Target, a Brucella solute-binding protein family 3/N-terminal domain-containing protein (possibly one domain of it): MIAQMTATPERAKTFLMTNPYGAYEMRFIAAKDMKVETLQDLAGKRISVPKGSTQDVAVSGYGIEGLEVVRFDDDALAMQALISGQVDATAAVATVAEDIIKKRNLTNLEIKKDVPIFTLYWSMATRKGSTELHQWLNNFIYYQEVTGRLNELHEKWIGGPIPGGKLPTF

Starting binder, a 118-residue nanobody (VHH): QVQLQESGGGLVQAGGSLRLSCAGSGRSLSNMLMAWFRQAPGKEREFVSSIGGGGGKTVYRDSVKGRFTIARDNAANAVYLQMNSLKPEDTAVYYCAALDFRLPDLYWGQGTQVTVSS

The two are predicted to dock like this:
């Protein structure tokens, strides 16, 4: 059994994949008064990213007029550039950014929730032929979700509620 | 899982052309964002061009627009960068990247040297 694996068609060829039991989001973080409702709202803005990161490749590929990608050595420096006003936004894991905003009392900053960068969902994997275990795990995940326990654990250990309030099923 | 191998670099005179190739193995590249980055000695790695999965939206750094063309060949599991009207400023190691948004996974190639002499 593999406990933290994204379910994909490719992986389903090798494994029995459970429904997801967790997720995290990559989002833009910016000032509360900065409008980020569509990708086009980033036109003319400076966006910090860690060099060579998934954010770097994704944001660089948007092709938005006047968007400037500003690269830093790591996630912390990219976030500090936003905090210090060197850039207009940063791309980061939402729960990590939320924790930093809370701990440092950065009341002027927020997670922009209308423009996704990507979301990662976590599933478990069992061997092909382990159908009884697979069914048991799916039933277990289902009951944790409908009882609210899964969201409670997600808030405690990941740092925020389940994105969108509900996990996809397949 | 995905391995990327760049090729086609070399020495060329200013005004010349080169075609870089990025061959993928392990998985199909067809649904991935494919990108070229470059890094000159002593400088930061910088974005050059990208092509989206499926319909293939292309994006270019301003300094290469009109000179470079990115193309995807899903049958060959490869991405190409046609570089025309090359300038000494284009001298760099060129890296291919593949980003699968669904995972997400990011893969880098080993790089290929392009040198443009004046």
């Amino acid at each position: 059994m593999i406990a933290q694996m994204t379910a994909t068609p490719e992986r389903a060829k090798t494994f029995l994949m459970t429904n997801p039991y967790g997720a995290y989001e990559m989002r833009f973080i910016a000032a509360k008064d900065m409008k980020v409702e569509t990708l086009q709202d980033l036109a003319g803005k400076r966006i910090s990213v860690p060099k060579g990161s998934t954010q770097d490749v994704a944001v660089s590929g948007y092709g938005i007029e006047g968007l400037e990608v500003v690269r830093f050595d790591d996630d912390a420096l990219a976030m500090q550039a936003l905090i210090s006003g060197q850039v207009d936004a940063t791309a980061a894991v939402a729960t990590v950014a939320e924790d930093i905003i809370k701990k440092r009392n950065l009341t002027n900053l927020e997670i922009k929730k209308d423009v996704p960068i990507f979301t990662l969902y976590w599933s478990m994997a069992t061997r092909k032929g382990s159908t009884e275990l697979h069914q048991w795990l799916n039933n277990f995940i289902y009951y944790q979700e409908v009882t609210g326990r899964l969201n409670e654990l997600h808030e405690k250990w990941i740092g925020g509620p389940i994105p969108g309030g509900k996990l996809p099923t397949f | 899982q995905v391995q990327l191998q760049e090729s086609g670099g070399g020495l060329v005179q200013a005004g010349g052309s080169l075609r870089l190739s990025c061959a993928g193995s392990g998985r199909s590249l067809s649904n991935m964002l494919m990108a070229w980055f470059r890094q000159a000695p002593g400088k930061e790695r910088e974005f050059v061009s990208s092509i989206g999965g499926g319909g293939g939206k292309t994006v270019y750094r301003d300094s290469v627009k009109g000179r470079f063309t990115i193309a995807r060949d899903n049958a060959a599991n490869a991405v190409y960068l046609q570089m025309n009207s090359l300038k000494p400023e284009d001298t760099a190691v060129y890296y291919c990247a593949a980003l699968d948004f669904r995972l997400p996974d990011l893969y880098w190639g080993q790089g290929t040297q392009v040198t443009v002499s004046s």

The site centred on the target's helical stretch around Thr54 to Tyr62, with flanking loop residues, and extended to strand residues Phe118 and Leu120 and to Thr6 and Thr8. Numbering is sequential along each chain and follows no antibody scheme. All structures were predictions, and effects on binding were computed from them rather than measured.

At the start, the binder's framework residues Phe37, Phe47 and Trp108 lay against the central stretch, and its Glu44 formed a salt bridge with target Lys51. CDR1 and CDR2 met the same stretch, while CDR3 reached across to the strand residues and to Thr6 and Thr8. Each mutant was made from, and compared with, the best design so far, termed the incumbent.

With the CDR3 edit Leu103→Phe, the modelled interface was essentially unchanged, and the starting design remained the incumbent. The leucine had rested on target Thr6 and Thr8, whereas the phenylalanine lay against Thr8 and Pro9. One modest nonpolar contact had apparently been traded for another of similar value.

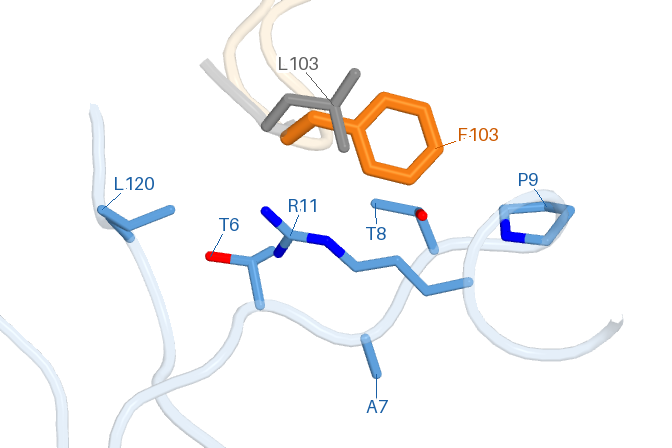
Leu103→Phe near target Thr6, Thr8 and Pro9, with the old side chain in gray, the new one in orange and target residues in blue. Dashes in these pictures mark polar contacts in a single prediction; some don't hold up in repeat predictions, and the text doesn't count them.

The mutant carrying Leu99→Met, also in CDR3, was predicted to bind more weakly and was discarded. Leu99 had packed against Thr54, Val57 and Ala58 on the target helix; with methionine, the binder could not be placed reliably. A compact, branched leucine may fill this small hydrophobic patch better than a longer, more flexible chain.

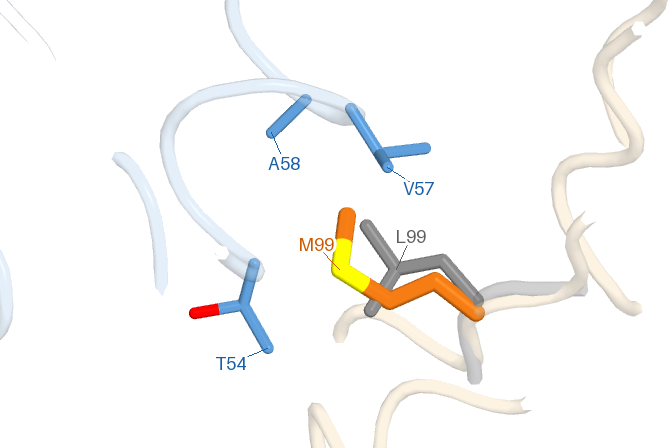
Leu99→Met beside target Thr54, Val57 and Ala58, with the mutant laid onto the incumbent's pose.

Ser50→Gly in CDR2 caused the modelled interface to deteriorate, and the incumbent stood. The serine had only grazed target Gly61, and the mutant's position was uncertain. So faint a contact hardly explained the loss, although glycine might have loosened the binder's own structure there.

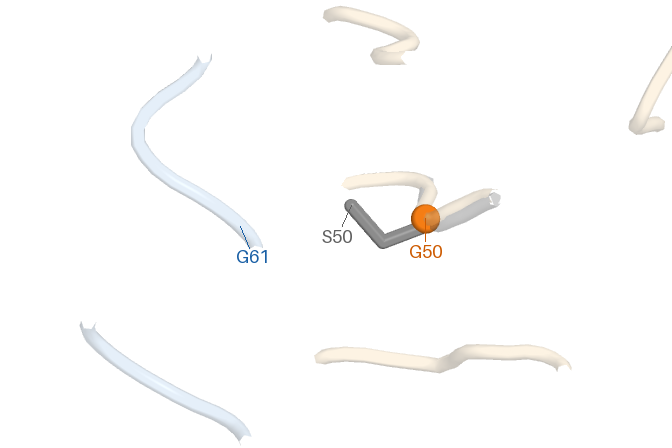
Ser50→Gly near target Gly61, with the mutant superimposed on the incumbent's pose.

Arg102→Ser in CDR3 improved the modelled interface, and this mutant became the incumbent. The arginine had made no consistent contact with the target, and the serine merely brushed Thr6. The contacts therefore offered little explanation; removing a long, charged side chain may have helped this version of the loop settle.

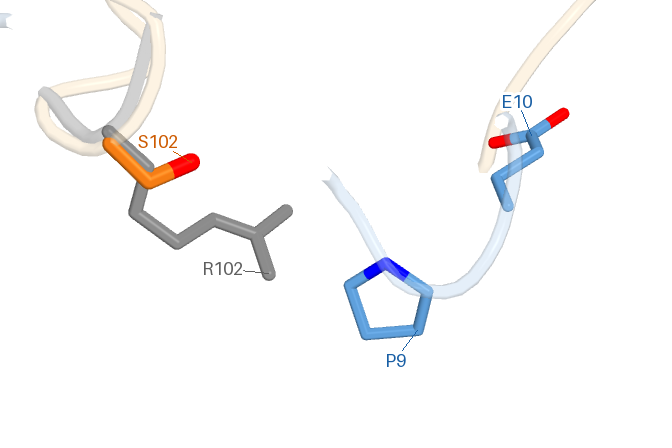
Arg102→Ser, shown with target Pro9 and Glu10.

After the CDR2 edit Lys57→Gly, predicted binding was much weaker, and the edit was dropped. The binder's Lys57 had formed a hydrogen bond to the backbone of target Tyr62, whereas the mutant had no dependable pose. That bond plausibly anchored CDR2 at the end of the helix, though the added flexibility of glycine could also have contributed.

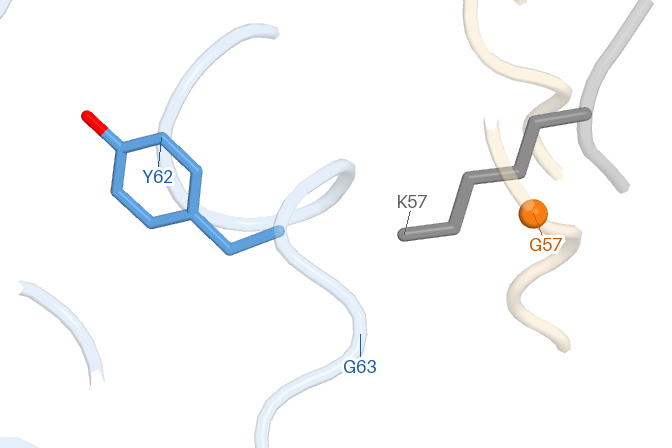
Lys57→Gly beside target Tyr62 and Gly63.

A mutant combining Ser50→Arg, Val59→Lys and Leu103→Asp was predicted to bind far more weakly and was set aside. In the incumbent, Ser50 lay just within reach of target Gly61, Val59 rested on Gly63 and Leu103 on Thr6. No reliable arrangement emerged for the mutant. Two long, charged side chains facing a glycine-rich surface with no obvious acidic partner could have been hard to accommodate, but the loss could not be assigned to any one edit.

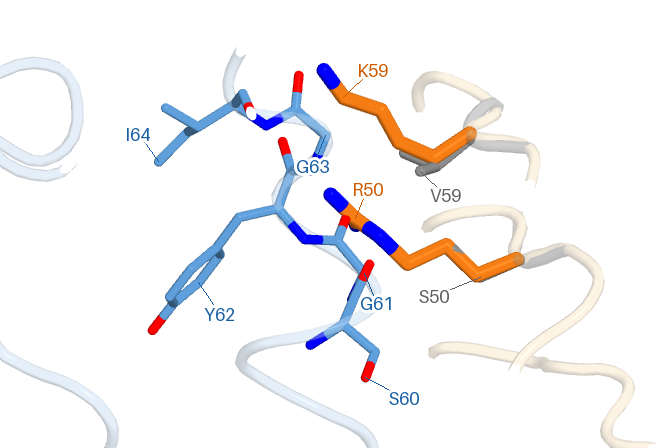
Val59→Lys and Ser50→Arg near target Ser60 to Ile64, with the mutant laid onto the incumbent's pose.

The modelled interface deteriorated sharply with Val59→Ile in CDR2, so valine was retained. It had packed against target Gly63, and with isoleucine the binding mode became uncertain. Because glycine has no side chain, a residue packing on it lies close to the target backbone, where even one extra carbon may not have fitted.

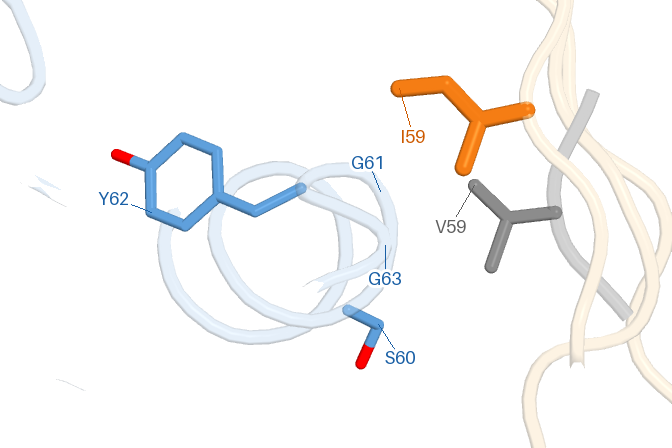
Val59→Ile next to target Ser60, Gly61, Tyr62 and Gly63.

Leu33→Ile in CDR1 gave weaker predicted binding and was not carried forward. The leucine had contacted target Val57, while the mutant could not be positioned with confidence. The two side chains are alike in size and hydrophobicity, which suggested that shape mattered: isoleucine branches nearer the backbone and may have sat differently against the helix or neighbouring binder residues.

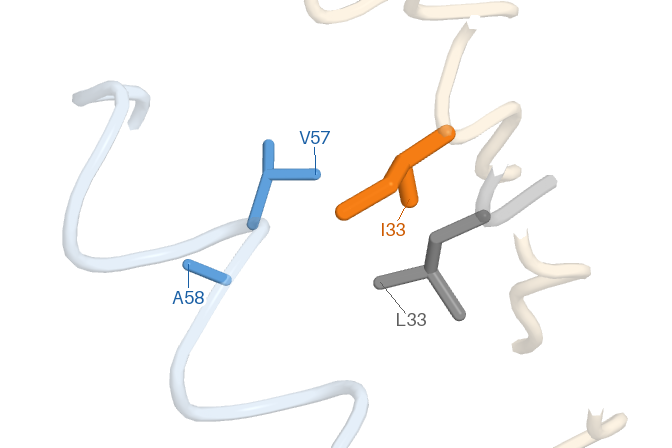
Leu33→Ile beside target Val57 and Ala58.

With Pro104→Ala in CDR3, the modelled interface improved markedly, and the mutant replaced the incumbent. Alanine packed against target Phe118 and Leu120, just as proline had, so new partners did not account for the gain. Removing the proline ring frees the backbone, and this may have let CDR3 seat itself better while a methyl group preserved the hydrophobic contact.

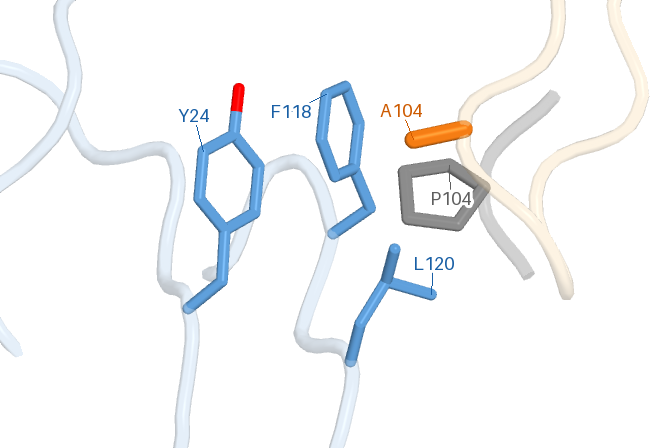
Pro104→Ala with target Tyr24, Phe118 and Leu120.

The Val59→Ala mutant was predicted to bind more weakly, leaving the incumbent in place. Where valine had packed against target Gly63, alanine only skimmed Gly61 and Gly63. Together with the isoleucine result, this suggested a narrow size requirement, with alanine too short to fill the space and isoleucine too large for it.

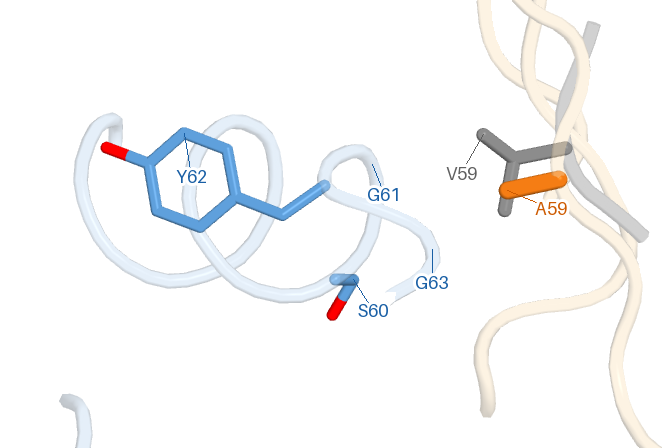
Val59→Ala near target Gly61 and Gly63.

Leu99→Ile, Phe101→Asp and Ser102→Asn, made together in CDR3, led to a severe deterioration of the modelled interface, and none was kept. Leu99 had covered target Thr54, Val57 and Ala58, Phe101 had packed on Ala58 and Phe118, and Ser102 had lightly touched Thr6 and Leu120. The mutant lacked a trustworthy pose. Placing a carboxylate where an aromatic ring had met nonpolar residues was a plausible cause, but the reshaping at position 99 and the edit at 102 could not be separated from it.

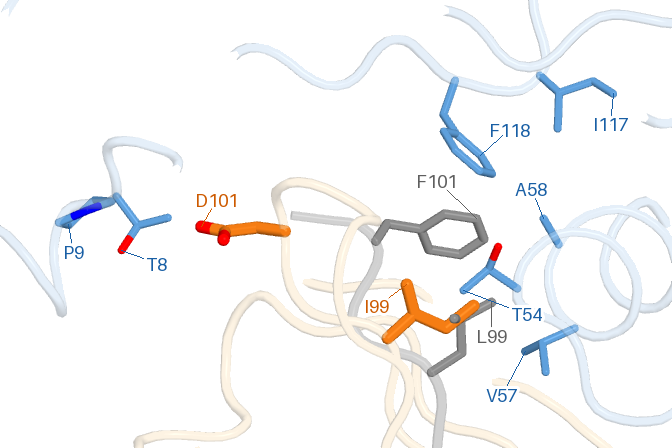
Leu99→Ile and Phe101→Asp with target Thr54, Val57, Ala58, Ile117 and Phe118.

Predicted binding stayed about level when Gly55→Ser in CDR2 was combined with Ser102→Arg and Leu103→Tyr, and the incumbent was retained. Position 55 made no regular target contact in either form. Arg102 lost the serine's faint contacts with target Thr6 and Leu120, and Tyr103 brushed those same residues in place of leucine's packing on Thr6. All three positions appeared peripheral. The return of arginine without an evident cost suggested that the earlier benefit of serine depended on its surroundings, or that the other edits compensated.

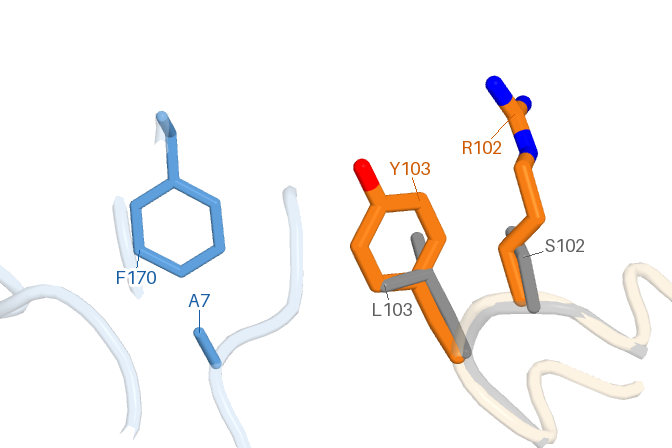
Leu103→Tyr and Ser102→Arg with target Ala7 and Phe170, with the incumbent laid onto the mutant's pose.

Leu103→Arg on its own made little difference to the modelled interface and was not adopted. The packing on target Thr6 gave way to a close approach to target Arg11. Like charges would ordinarily repel, but flexible side chains at the rim of an interface can be screened by water, which may explain the tolerance.

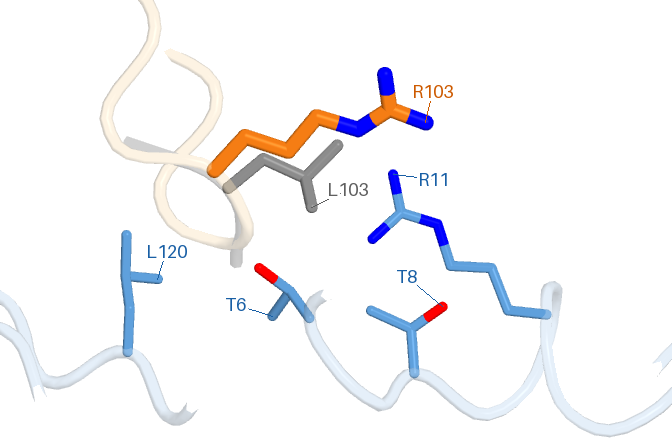
Leu103→Arg near target Thr6, Thr8, Arg11 and Leu120.

The mutant with Met34→Val, Leu103→Arg and Asp105→Glu was predicted to bind more tightly and became the incumbent, carrying all three edits forward. Arg103 again exchanged packing on target Thr6 for proximity to Arg11. Neither position 34 in CDR1 nor position 105 in CDR3 touched the target consistently, before or after. Since Leu103→Arg alone had been neutral, the gain presumably involved one or both of the other edits, perhaps through the binder's internal packing or loop shape. The contacts did not reveal which.

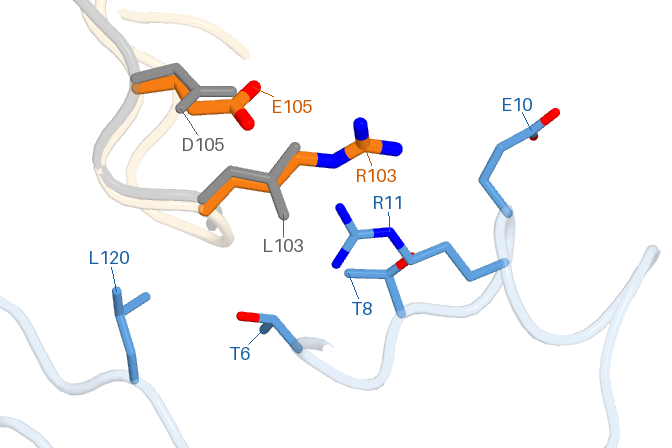
Leu103→Arg and Asp105→Glu with target Thr6, Thr8, Glu10, Arg11 and Leu120.

Leu33→Asp weakened predicted binding greatly and was rejected. In the incumbent, Leu33 made only light contact with target Val57 and Gly61. The mutant adopted a different pose, with Asp33 against target Phe140, outside the original site. A charged group was probably costly to bury beside the helix, even at a position that contributed little direct packing.

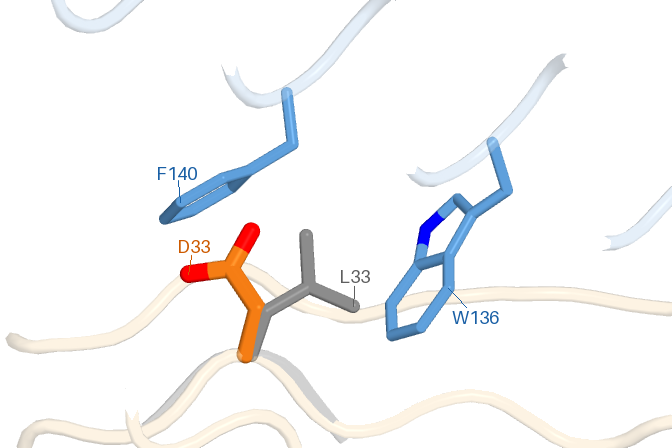
Leu33→Asp with target Trp136 and Phe140, with the incumbent laid onto the mutant's pose.

Combining Leu33→Ala, Leu99→Gly and Arg103→Tyr made the modelled interface deteriorate substantially, and the incumbent held. Ala33 lost the slight contacts with target Val57 and Gly61, and Gly99 lost the packing on Thr54, Val57 and Ala58. Tyr103 lay against Thr6 and Thr8 instead of near Arg11, and the binder's Phe101 gained contact with Val57. These additions evidently did not compensate. Stripping both leucines from the helix was the likeliest cause, although the edits were not tested individually.

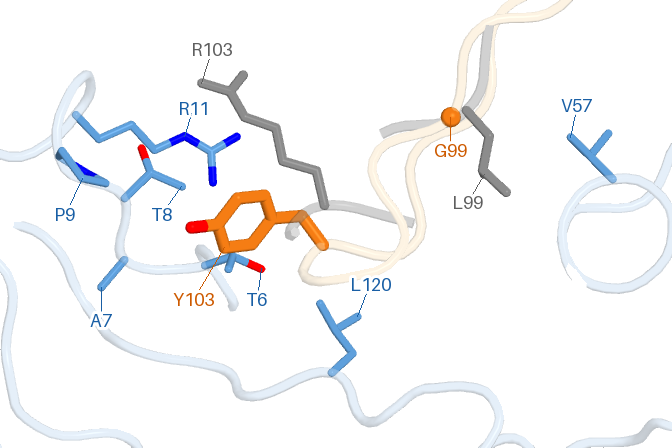
Arg103→Tyr and Leu99→Gly with target Thr6, Thr8, Arg11 and Val57.

The best design overall carried Met34→Val, Arg102→Ser, Leu103→Arg, Pro104→Ala and Asp105→Glu. Its interface was modelled with confidence, and it was predicted to bind much more tightly than the starting nanobody.

Final sequence: QVQLQESGGGLVQAGGSLRLSCAGSGRSLSNMLVAWFRQAPGKEREFVSSIGGGGGKTVYRDSVKGRFTIARDNAANAVYLQMNSLKPEDTAVYYCAALDFSRAELYWGQGTQVTVSS

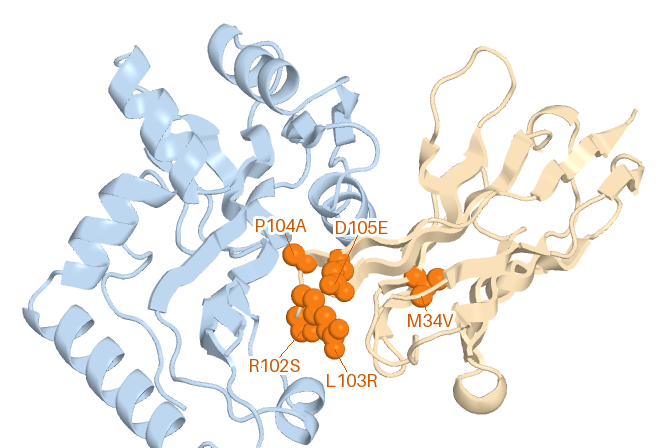
The whole final complex, with the target in pale blue, the binder in pale orange and side chains that differ from the start as orange spheres.

Overall, the predictions favored closely fitted nonpolar side chains over the target helix. Binder Leu99 covered target Thr54, Val57 and Ala58, supported around Val57 by Phe37, Leu106 and Trp108, while Phe47 lay on Ser60 and Gly61 and Phe101 bridged Ala58 and Phe118. Polar anchors ran from binder Lys57 to the Tyr62 backbone, from Trp108 to the Gly52 backbone and from Glu44 to Lys51. The framework contacts and Leu106 persisted but were never varied, so their importance was inferred from the structures alone.

The models preferred valine at binder position 59 against target Gly63, leucine at 33 and 99, serine over glycine at 50, and a small alanine in place of proline at 104 against Phe118 and Leu120. Position 103 tolerated aliphatic, aromatic and positively charged side chains, making the rim near target Thr6 and Arg11 the most permissive region sampled. The predictions argued against losing Lys57, introducing charge against the helix or its hydrophobic neighbours, and altering the size or branching of the side chains fitted to it, even by a seemingly conservative edit.